Student: The target is a fungal 3-oxoacyl-[acyl-carrier-protein] reductase: MDGKVVAITGAASGIGRATAQLLASQGALLSISDHDADGLEATLESLHDTVTAGWSHLSTIVNVSSASAVEEWITSTVKHFGRLDCAANIAGIHFMRPISIRQSTDEEWAQVMDINATGVFRCLRAQLKQMQSGASIVNVASIAGHVGLAGSSAYCASKHAVIGLTKAAAREEGDGGVRVNCLAPGSIKTPLTDQIPEEARPHIVATQCQKRWGDPMEAAKVIAFLLSDEATFVTGACYAVDGGWLC

The starting design is a 73-residue minibinder: GFFEEAKAAFVEFAKKNGVDQAFKNFVQQAEYLEEQAKASGSPEAEEAFQSFLKKMFPFAIEYAKEEEAKAKN

Modelled complex:
Amino acid sequence: MDGKVVAITGAASGIGRATAQLLASQGALLSISDHDADGLEATLESLHDTVTAGWSHLSTIVNVSSASAVEEWITSTVKHFGRLDCAANIAGIHFMRPISIRQSTDEEWAQVMDINATGVFRCLRAQLKQMQSGASIVNVASIAGHVGLAGSSAYCASKHAVIGLTKAAAREEGDGGVRVNCLAPGSIKTPLTDQIPEEARPHIVATQCQKRWGDPMEAAKVIAFLLSDEATFVTGACYAVDGGWLC
Amino acid sequence: GFFEEAKAAFVEFAKKNGVDQAFKNFVQQAEYLEEQAKASGSPEAEEAFQSFLKKMFPFAIEYAKEEEAKAKN
Repeated sequence: MDGKVVAITGAASGIGRATAQLLASQGALLSISDHDADGLEATLESLHDTVTAGWSHLSTIVNVSSASAVEEWITSTVKHFGRLDCAANIAGIHFMRPISIRQSTDEEWAQVMDINATGVFRCLRAQLKQMQSGASIVNVASIAGHVGLAGSSAYCASKHAVIGLTKAAAREEGDGGVRVNCLAPGSIKTPLTDQIPEEARPHIVATQCQKRWGDPMEAAKVIAFLLSDEATFVTGACYAVDGGWLC
Repeated sequence: GFFEEAKAAFVEFAKKNGVDQAFKNFVQQAEYLEEQAKASGSPEAEEAFQSFLKKMFPFAIEYAKEEEAKAKN
């Protein structure tokens, strides 16, 4: 990743933060973004020891619901670094309280779709305009992009849409040498997972082969591979990082 | 109240989808609620969230034990 310019959404925490930290440690020049200003600043501070080639990493407060904010962020990234080589579109809202389709509201549906699906579309559109042959994009979907989860219809629909967008973009960009892939994470560790009582844990991981949560860094490593020049014949793919949930 | 509604929702979900799925959905919902409490900047909201977890996990665990006992009979 040395010297590559990488744009990252969702960088304030979780997989996005881990991805920023890993790519910066590999010599990447980062333009990180999130709507959470404090979390984003914490991620930027954690990159301090990875300043490379006299360039500072950029951070921008961006809500992916704003098409103009996304366009301005990508334009400023290219103005600062002179190019855009890679992108990781990780921003999303994960869960609401369980609610059936029968009881779902248009407002709840629209909010999830706008961030998780349309937000990735806005990022793809802005990023692809600035990319050249050799570029690579990873969109973060979910195992919910492959299966249904009762009570989570809007989330599942949004993550299925991310996989669809990935495949469409890969078809369009193949001749231009831009690769577009997605990641489908399963249950990934958060600060809350440390608070889960021992007696509850078997129920939560019952459906997967590896009976544990994945670490955000385990997902970040697959993102880094898909972005790298080691994955040049990988495009239109969706990689499950789920401990064997989907198999 | 909120706790009584959350208990009822857990049981209803578990009856339709199974206990394991009810635990998974509860944890995912709890992660969302934790994020909201932290984003509020209110220590009172974070304390209320922690109190909610302390009540819900024992309830859910006991419900699961009771359902397992019924399945053996």

How does it sit on the target?

Tutor: All structures and binding effects here are computed estimates, untested by experiment. Binder helices 2 and 3 do most of the work. Their F23, V27, F49, L53, F57 and I61 cover a largely hydrophobic target surface including L192, I196, P197, A200 and I204. Binder Y32, Q29 and N25 meet the target loop from F95 to P98, and F13 in helix 1 reaches target P98 and A150. Binder D20, E31 and Q50 hydrogen-bond to target H203, T190 and Q195, respectively, and binder K65 forms a salt bridge with target E199.

Student: Binder P58, in helix 3, makes no lasting target contact. Is P58->D enhancing, neutral or detrimental for affinity?

Tutor: Enhancing, by prediction, so this becomes the working design. D58 also stays clear of the target, but binder L53 gains contact with target Q195. Removing proline may let the helix form more regularly.

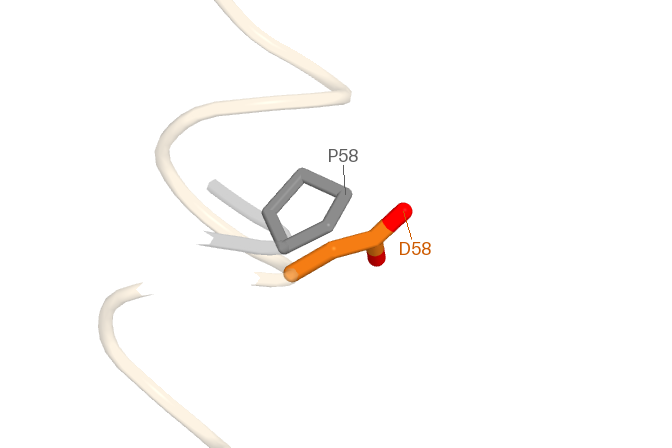
P58->D, with the old side chain gray and the new orange; target residues, blue in other close-ups, are too distant to appear. In every panel, a dashed line is a polar contact in that particular model; the text counts only contacts that most of the models share.

Student: Binder K24, in helix 2, lies against target I204 and W245 and hydrogen-bonds to T207. Could K24->I give a tighter hold?

Tutor: No, a far looser hold is predicted, with no reliable placement on the target. Isoleucine lacks lysine's reach and bonding tip, which may matter in this sequence context.

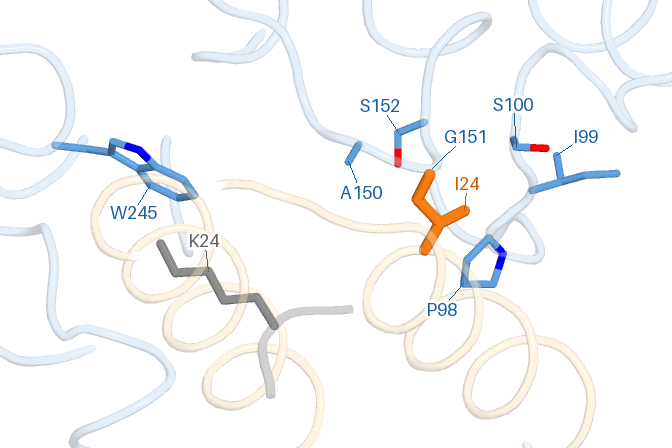
K24->I, with target residues including P98, A150 and W245.

Student: Binder V19 grazes target H203, while binder F23, F49 and F57 cover the hydrophobic surface. Is a variant with V19->A, F23->W, F49->N and F57->I a stronger binder?

Tutor: No, it is predicted to be much weaker, and its position is uncertain. Enlarging one ring while removing two others probably spoils the fit, though no single swap can be blamed.

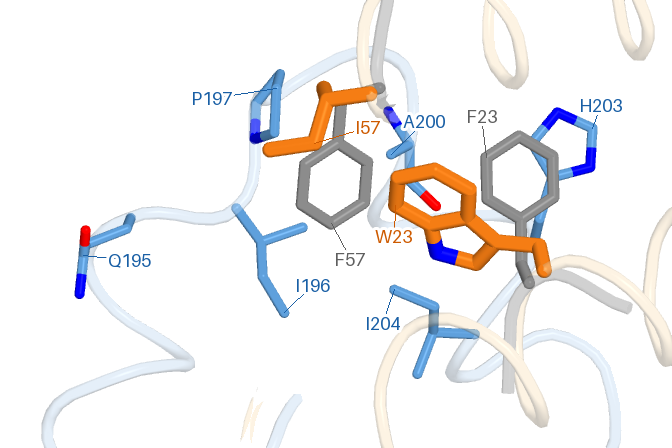
F23->W and F57->I, with target I196, P197, A200 and H203.

Student: Is binding impaired by V19->R, F23->H, V27->Y and Y32->W? In helix 2, the first two positions meet target H203, the third I196 and I204, and the fourth F95 through R97.

Tutor: Yes, severely in the prediction, which finds no dependable binding mode. Added polarity and bulk may both suit these close nonpolar contacts poorly.

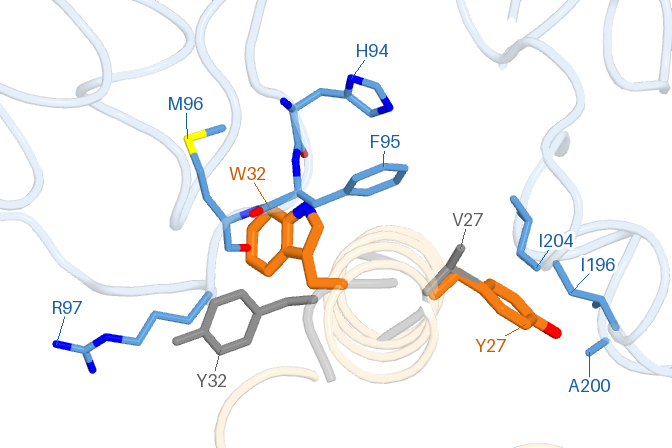
Y32->W and V27->Y, with target F95, M96, I196 and I204.

Student: Does F13->Y with E31->D, F57->L and A64->P give the target a stronger partner? The originals respectively touch target A150, bond to T190, cover I196, P197 and A200, and brush H203.

Tutor: No, a far weaker one is expected, with no clear docking position. Proline could disrupt helix 3, and the shorter side chains at 31 and 57 may miss their partners.

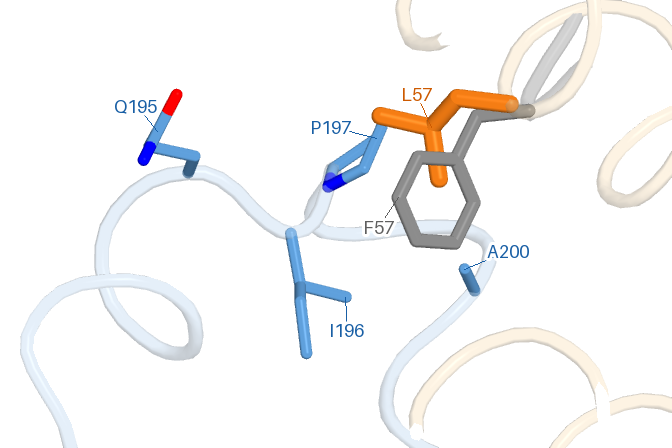
F57->L, with target Q195, I196, P197 and A200.

Student: Binder Q29, in helix 2, rests on target P98. How would you classify Q29->L?

Tutor: Neutral for predicted affinity, so it is not kept. Leucine leans on target R97 instead, apparently trading one loop contact for a comparable one.

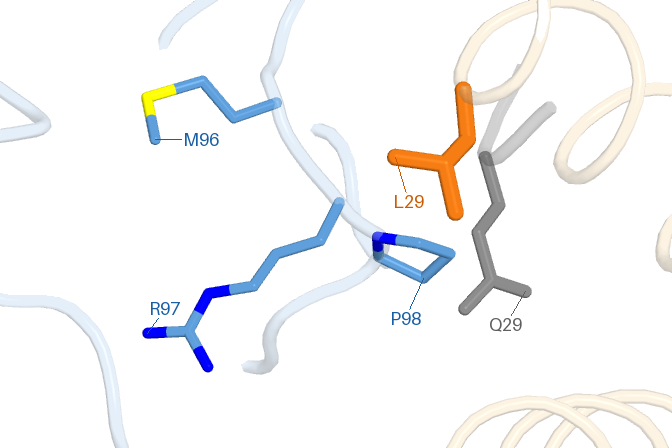
Q29->L, with target M96, R97 and P98.

Student: Binder A39, also in helix 2, has no persistent target contact. Could A39->Q tighten the hold?

Tutor: No, the modelled hold is looser. Glutamine just grazes target D36, and binder F13 gains contact with target P98. These contacts don't explain the decline.

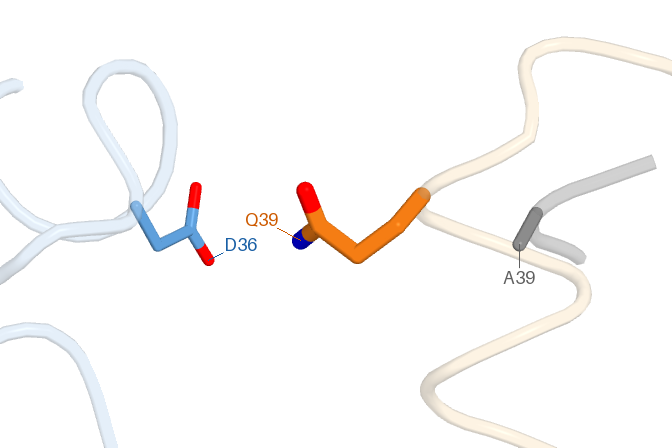
A39->Q, with target D36.

Student: Is a variant with F23->Y, E31->R, Y32->L and Q50->Y stronger? Binder F23 and Y32 cover target A200 and the F95 loop, while binder E31 and Q50 bond to target T190 and Q195.

Tutor: No, computed binding is far weaker, without a trustworthy arrangement. Reversing the charge at 31 and losing the ring at 32 are plausible causes, but their effects can't be separated from the rest.

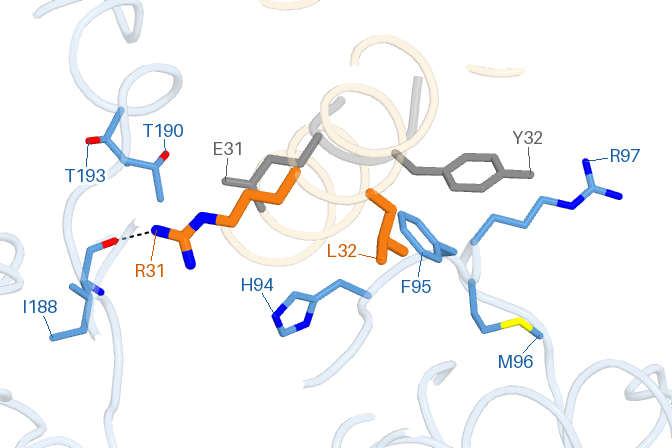
E31->R and Y32->L, with target F95, M96, R97 and T190.

Student: Is binding impaired by Q28->T, A30->M, E31->D and Q50->R? Binder Q28 hydrogen-bonds to target S152 and the M96 backbone, binder A30 skims target L192, and binder E31 and Q50 make the bonds just described.

Tutor: Yes, greatly, according to the model. Binder T28 rests on target F95, binder M30 and D31 on target L192, and binder R50 scarcely reaches target Q195. The hydrogen bonds from these positions vanish, and nonpolar contact seemingly cannot compensate.

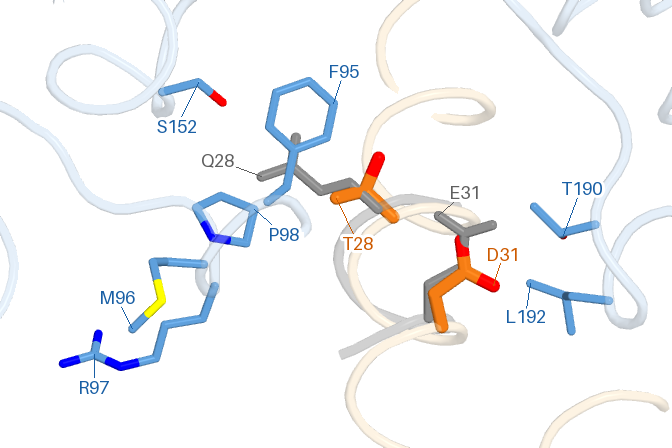
E31->D and Q28->T, with target F95, M96, S152 and T190.

Student: Do Q29->W, A30->Y, E34->I and F49->I make a stronger partner? Binder Q29 meets target P98, and binder F49 rests on target L192, which binder A30 and E34 only brush.

Tutor: No, a weaker one is predicted. Binder W29 lies on target M96 and R97. Binder Y30 and I34 meet target L192, with the tyrosine bonding to its backbone and to target Q195. However, binder I49 loses steady contact, binder L53 leaves target L192 and Q195, and binder K24 loses its bond to target T207. The new bulk may displace existing contacts.

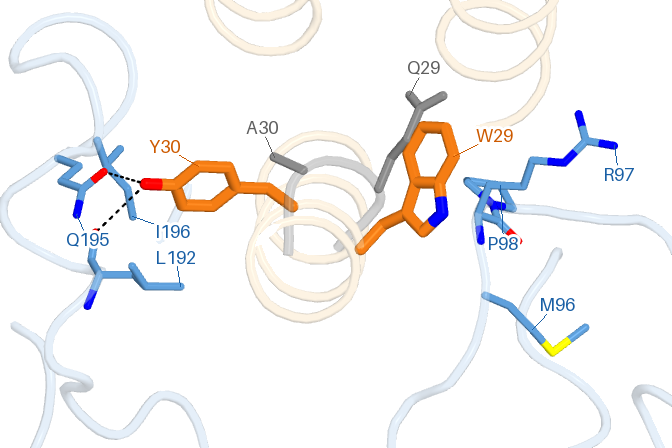
Q29->W and A30->Y, with target M96, R97, L192 and Q195.

Student: How would you classify D20->G, E31->Q, E35->S and Q50->M together? Binder E35 touches target F95, and the others bond to target H203, T190 and Q195.

Tutor: Strongly detrimental in the prediction, leaving no convincing complex. Glycine and methionine likely give up the bonds at 20 and 50, and glycine may also loosen helix 2.

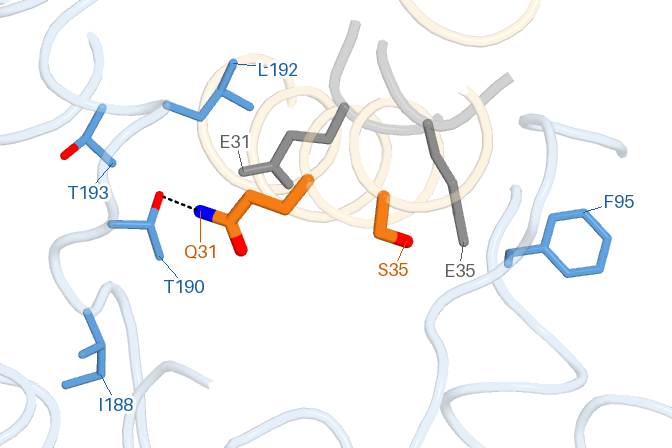
E31->Q and E35->S, with target F95, T190 and L192.

Student: Binder F2, in helix 1, has no stable target contact. Could F2->L give a tighter hold?

Tutor: No, the expected hold is looser. Leucine makes no stable contact either, so the interface offers no explanation.

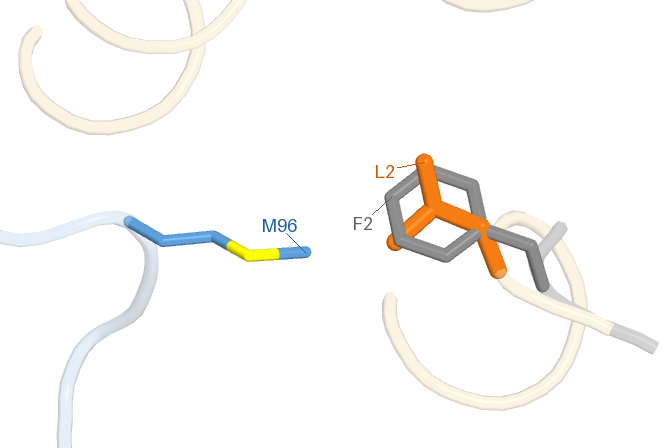
F2->L, with target M96.

Student: Is a variant with E31->I, Y32->F, E34->A and F57->E stronger? The originals respectively bond to target T190, cover the F95 loop, graze L192 and Q195, and sit on I196, P197 and A200.

Tutor: No, it is modelled as much weaker and cannot be placed reliably. Putting a charge on a nonpolar patch while removing a hydrogen-bonding group is probably costly.

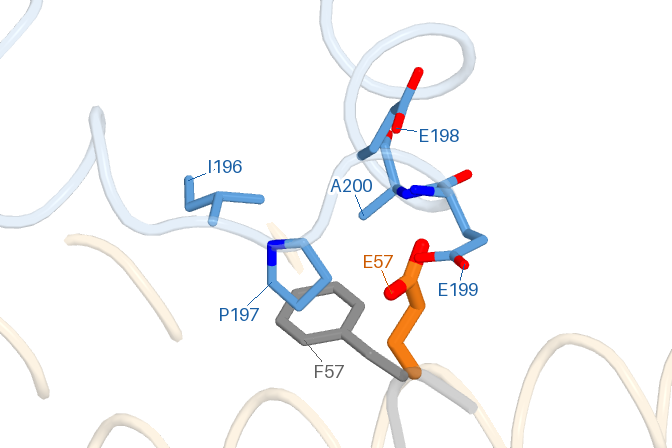
F57->E, with target I196, P197, E199 and A200.

Student: Is binding impaired by F13->D, N17->R, K24->L and E34->L? Binder F13 and, faintly, N17 touch target A150. Binder K24 meets target I204, T207 and W245, and binder E34 skims target L192.

Tutor: Yes, predicted binding drops sharply, with no settled orientation. Replacing the ring at 13 with a charge might disturb both the interface and the binder's own packing, though the other swaps may contribute.

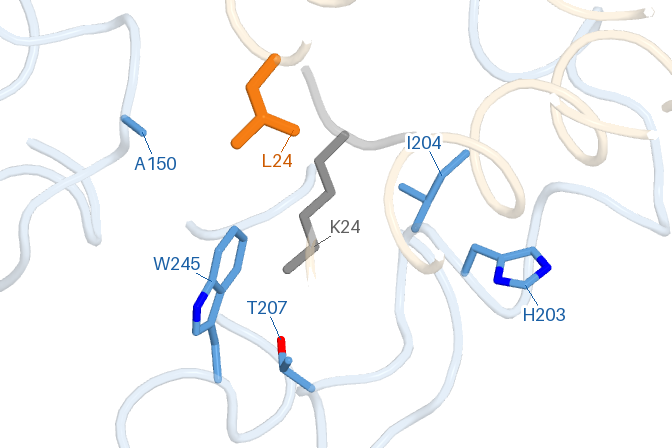
K24->L, with target I204, T207 and W245.

Student: Binder E31 lies against target F95 and L192 while bonding to T190. Does E31->F alone make a stronger partner?

Tutor: No, a weaker one, by prediction. The ring contacts target T190 and L192, and binder E34 settles against that leucine too. The hydrogen bond and the contact with target F95 are gone, suggesting they outweigh the added hydrophobic surface.

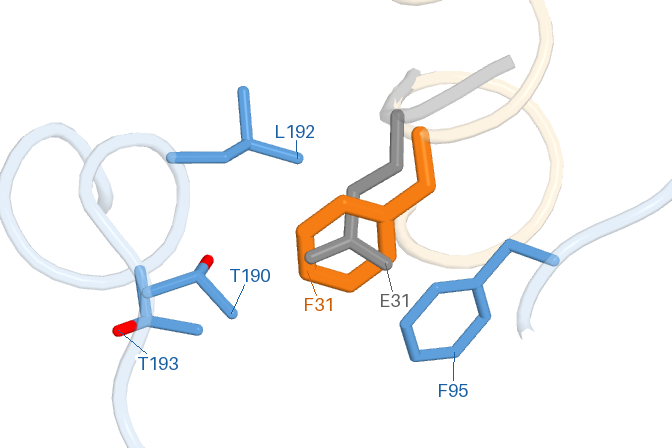
E31->F, with target F95, T190, L192 and T193.

Student: Binder F57, in helix 3, covers target I196, P197 and A200. Is F57->R enhancing, neutral or detrimental?

Tutor: Highly detrimental to computed binding, and no credible bound position emerges. This nonpolar patch probably suits a flat hydrophobic ring much better than a flexible, charged chain.

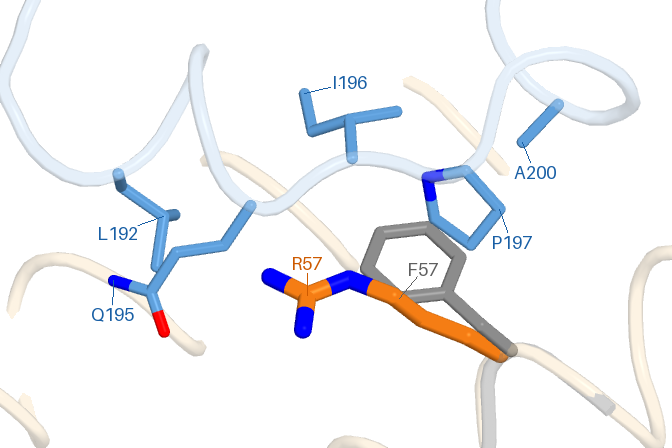
F57->R, with target I196, P197 and A200.

Student: Could F2->L, K24->I, Q29->L and E34->A together tighten the hold? The first position has no steady contact, the second meets target I204, T207 and W245, the third P98, and the fourth grazes L192 and Q195.

Tutor: Yes, a tighter hold is predicted, and this becomes the working design. Binder I24 rests on target I204, binder L29 spans target R97 and P98, and binder L2 and A34 make no lasting contact. Yet individually, K24->I fares far worse, F2->L worse and Q29->L about the same, while E34->A is never tried alone. The swaps may depend on one another, but the contacts don't explain the reversal.

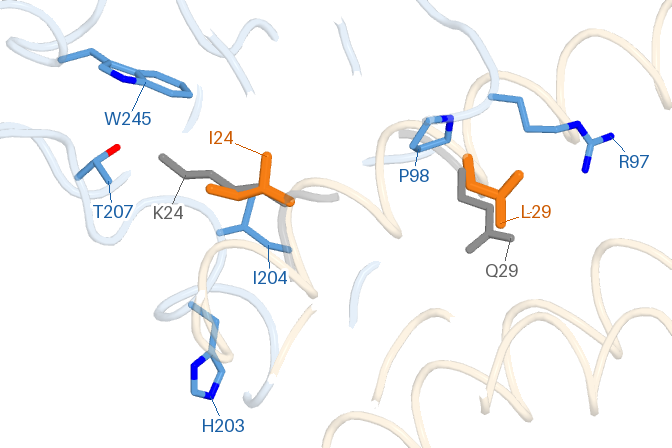
K24->I and Q29->L, with target R97, P98, I204 and W245.

Student: Which design is best overall?

Tutor: That one, carrying F2->L, K24->I, Q29->L, E34->A and P58->D. Its interface is confidently modelled, and it is predicted to bind far better than the start. Its sequence is: GLFEEAKAAFVEFAKKNGVDQAFINFVQLAEYLAEQAKASGSPEAEEAFQSFLKKMFDFAIEYAKEEEAKAKN

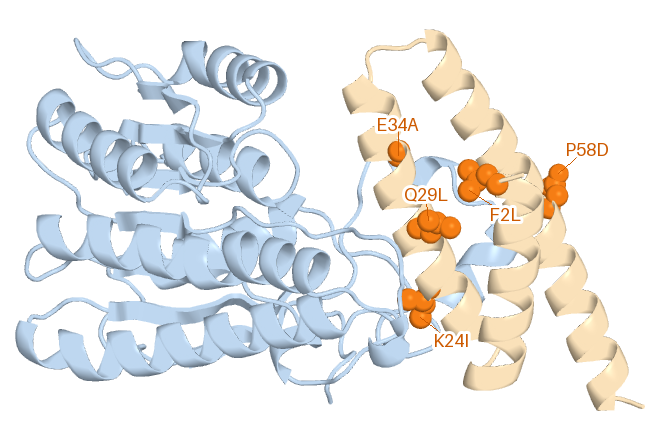
The whole final complex, with the target pale blue, the binder pale orange and side chains that differ from the start as orange spheres.

Student: What does this target want from a binder?

Tutor: The predictions favor hydrophobic side chains at binder F23, V27, F49, L53, F57 and I61, covering the target from L192 to I204, with aromatic binder Y32 on the target's F95 loop and binder F13 on target A150. Around these, they favor keeping polar partners: binder D20, E31, Q50 and K65 for target H203, T190, Q195 and E199. Single swaps support the ring at 57 and the glutamate at 31, while the rest is inferred from contacts and grouped swaps.

They also favor aspartate over proline at binder position 58, and aliphatic side chains at 24 and 29 only within the final combination. They argue against placing charge on the hydrophobic patch, giving up the bond to target T190, or adding bulk that gains new contacts at the expense of established ones.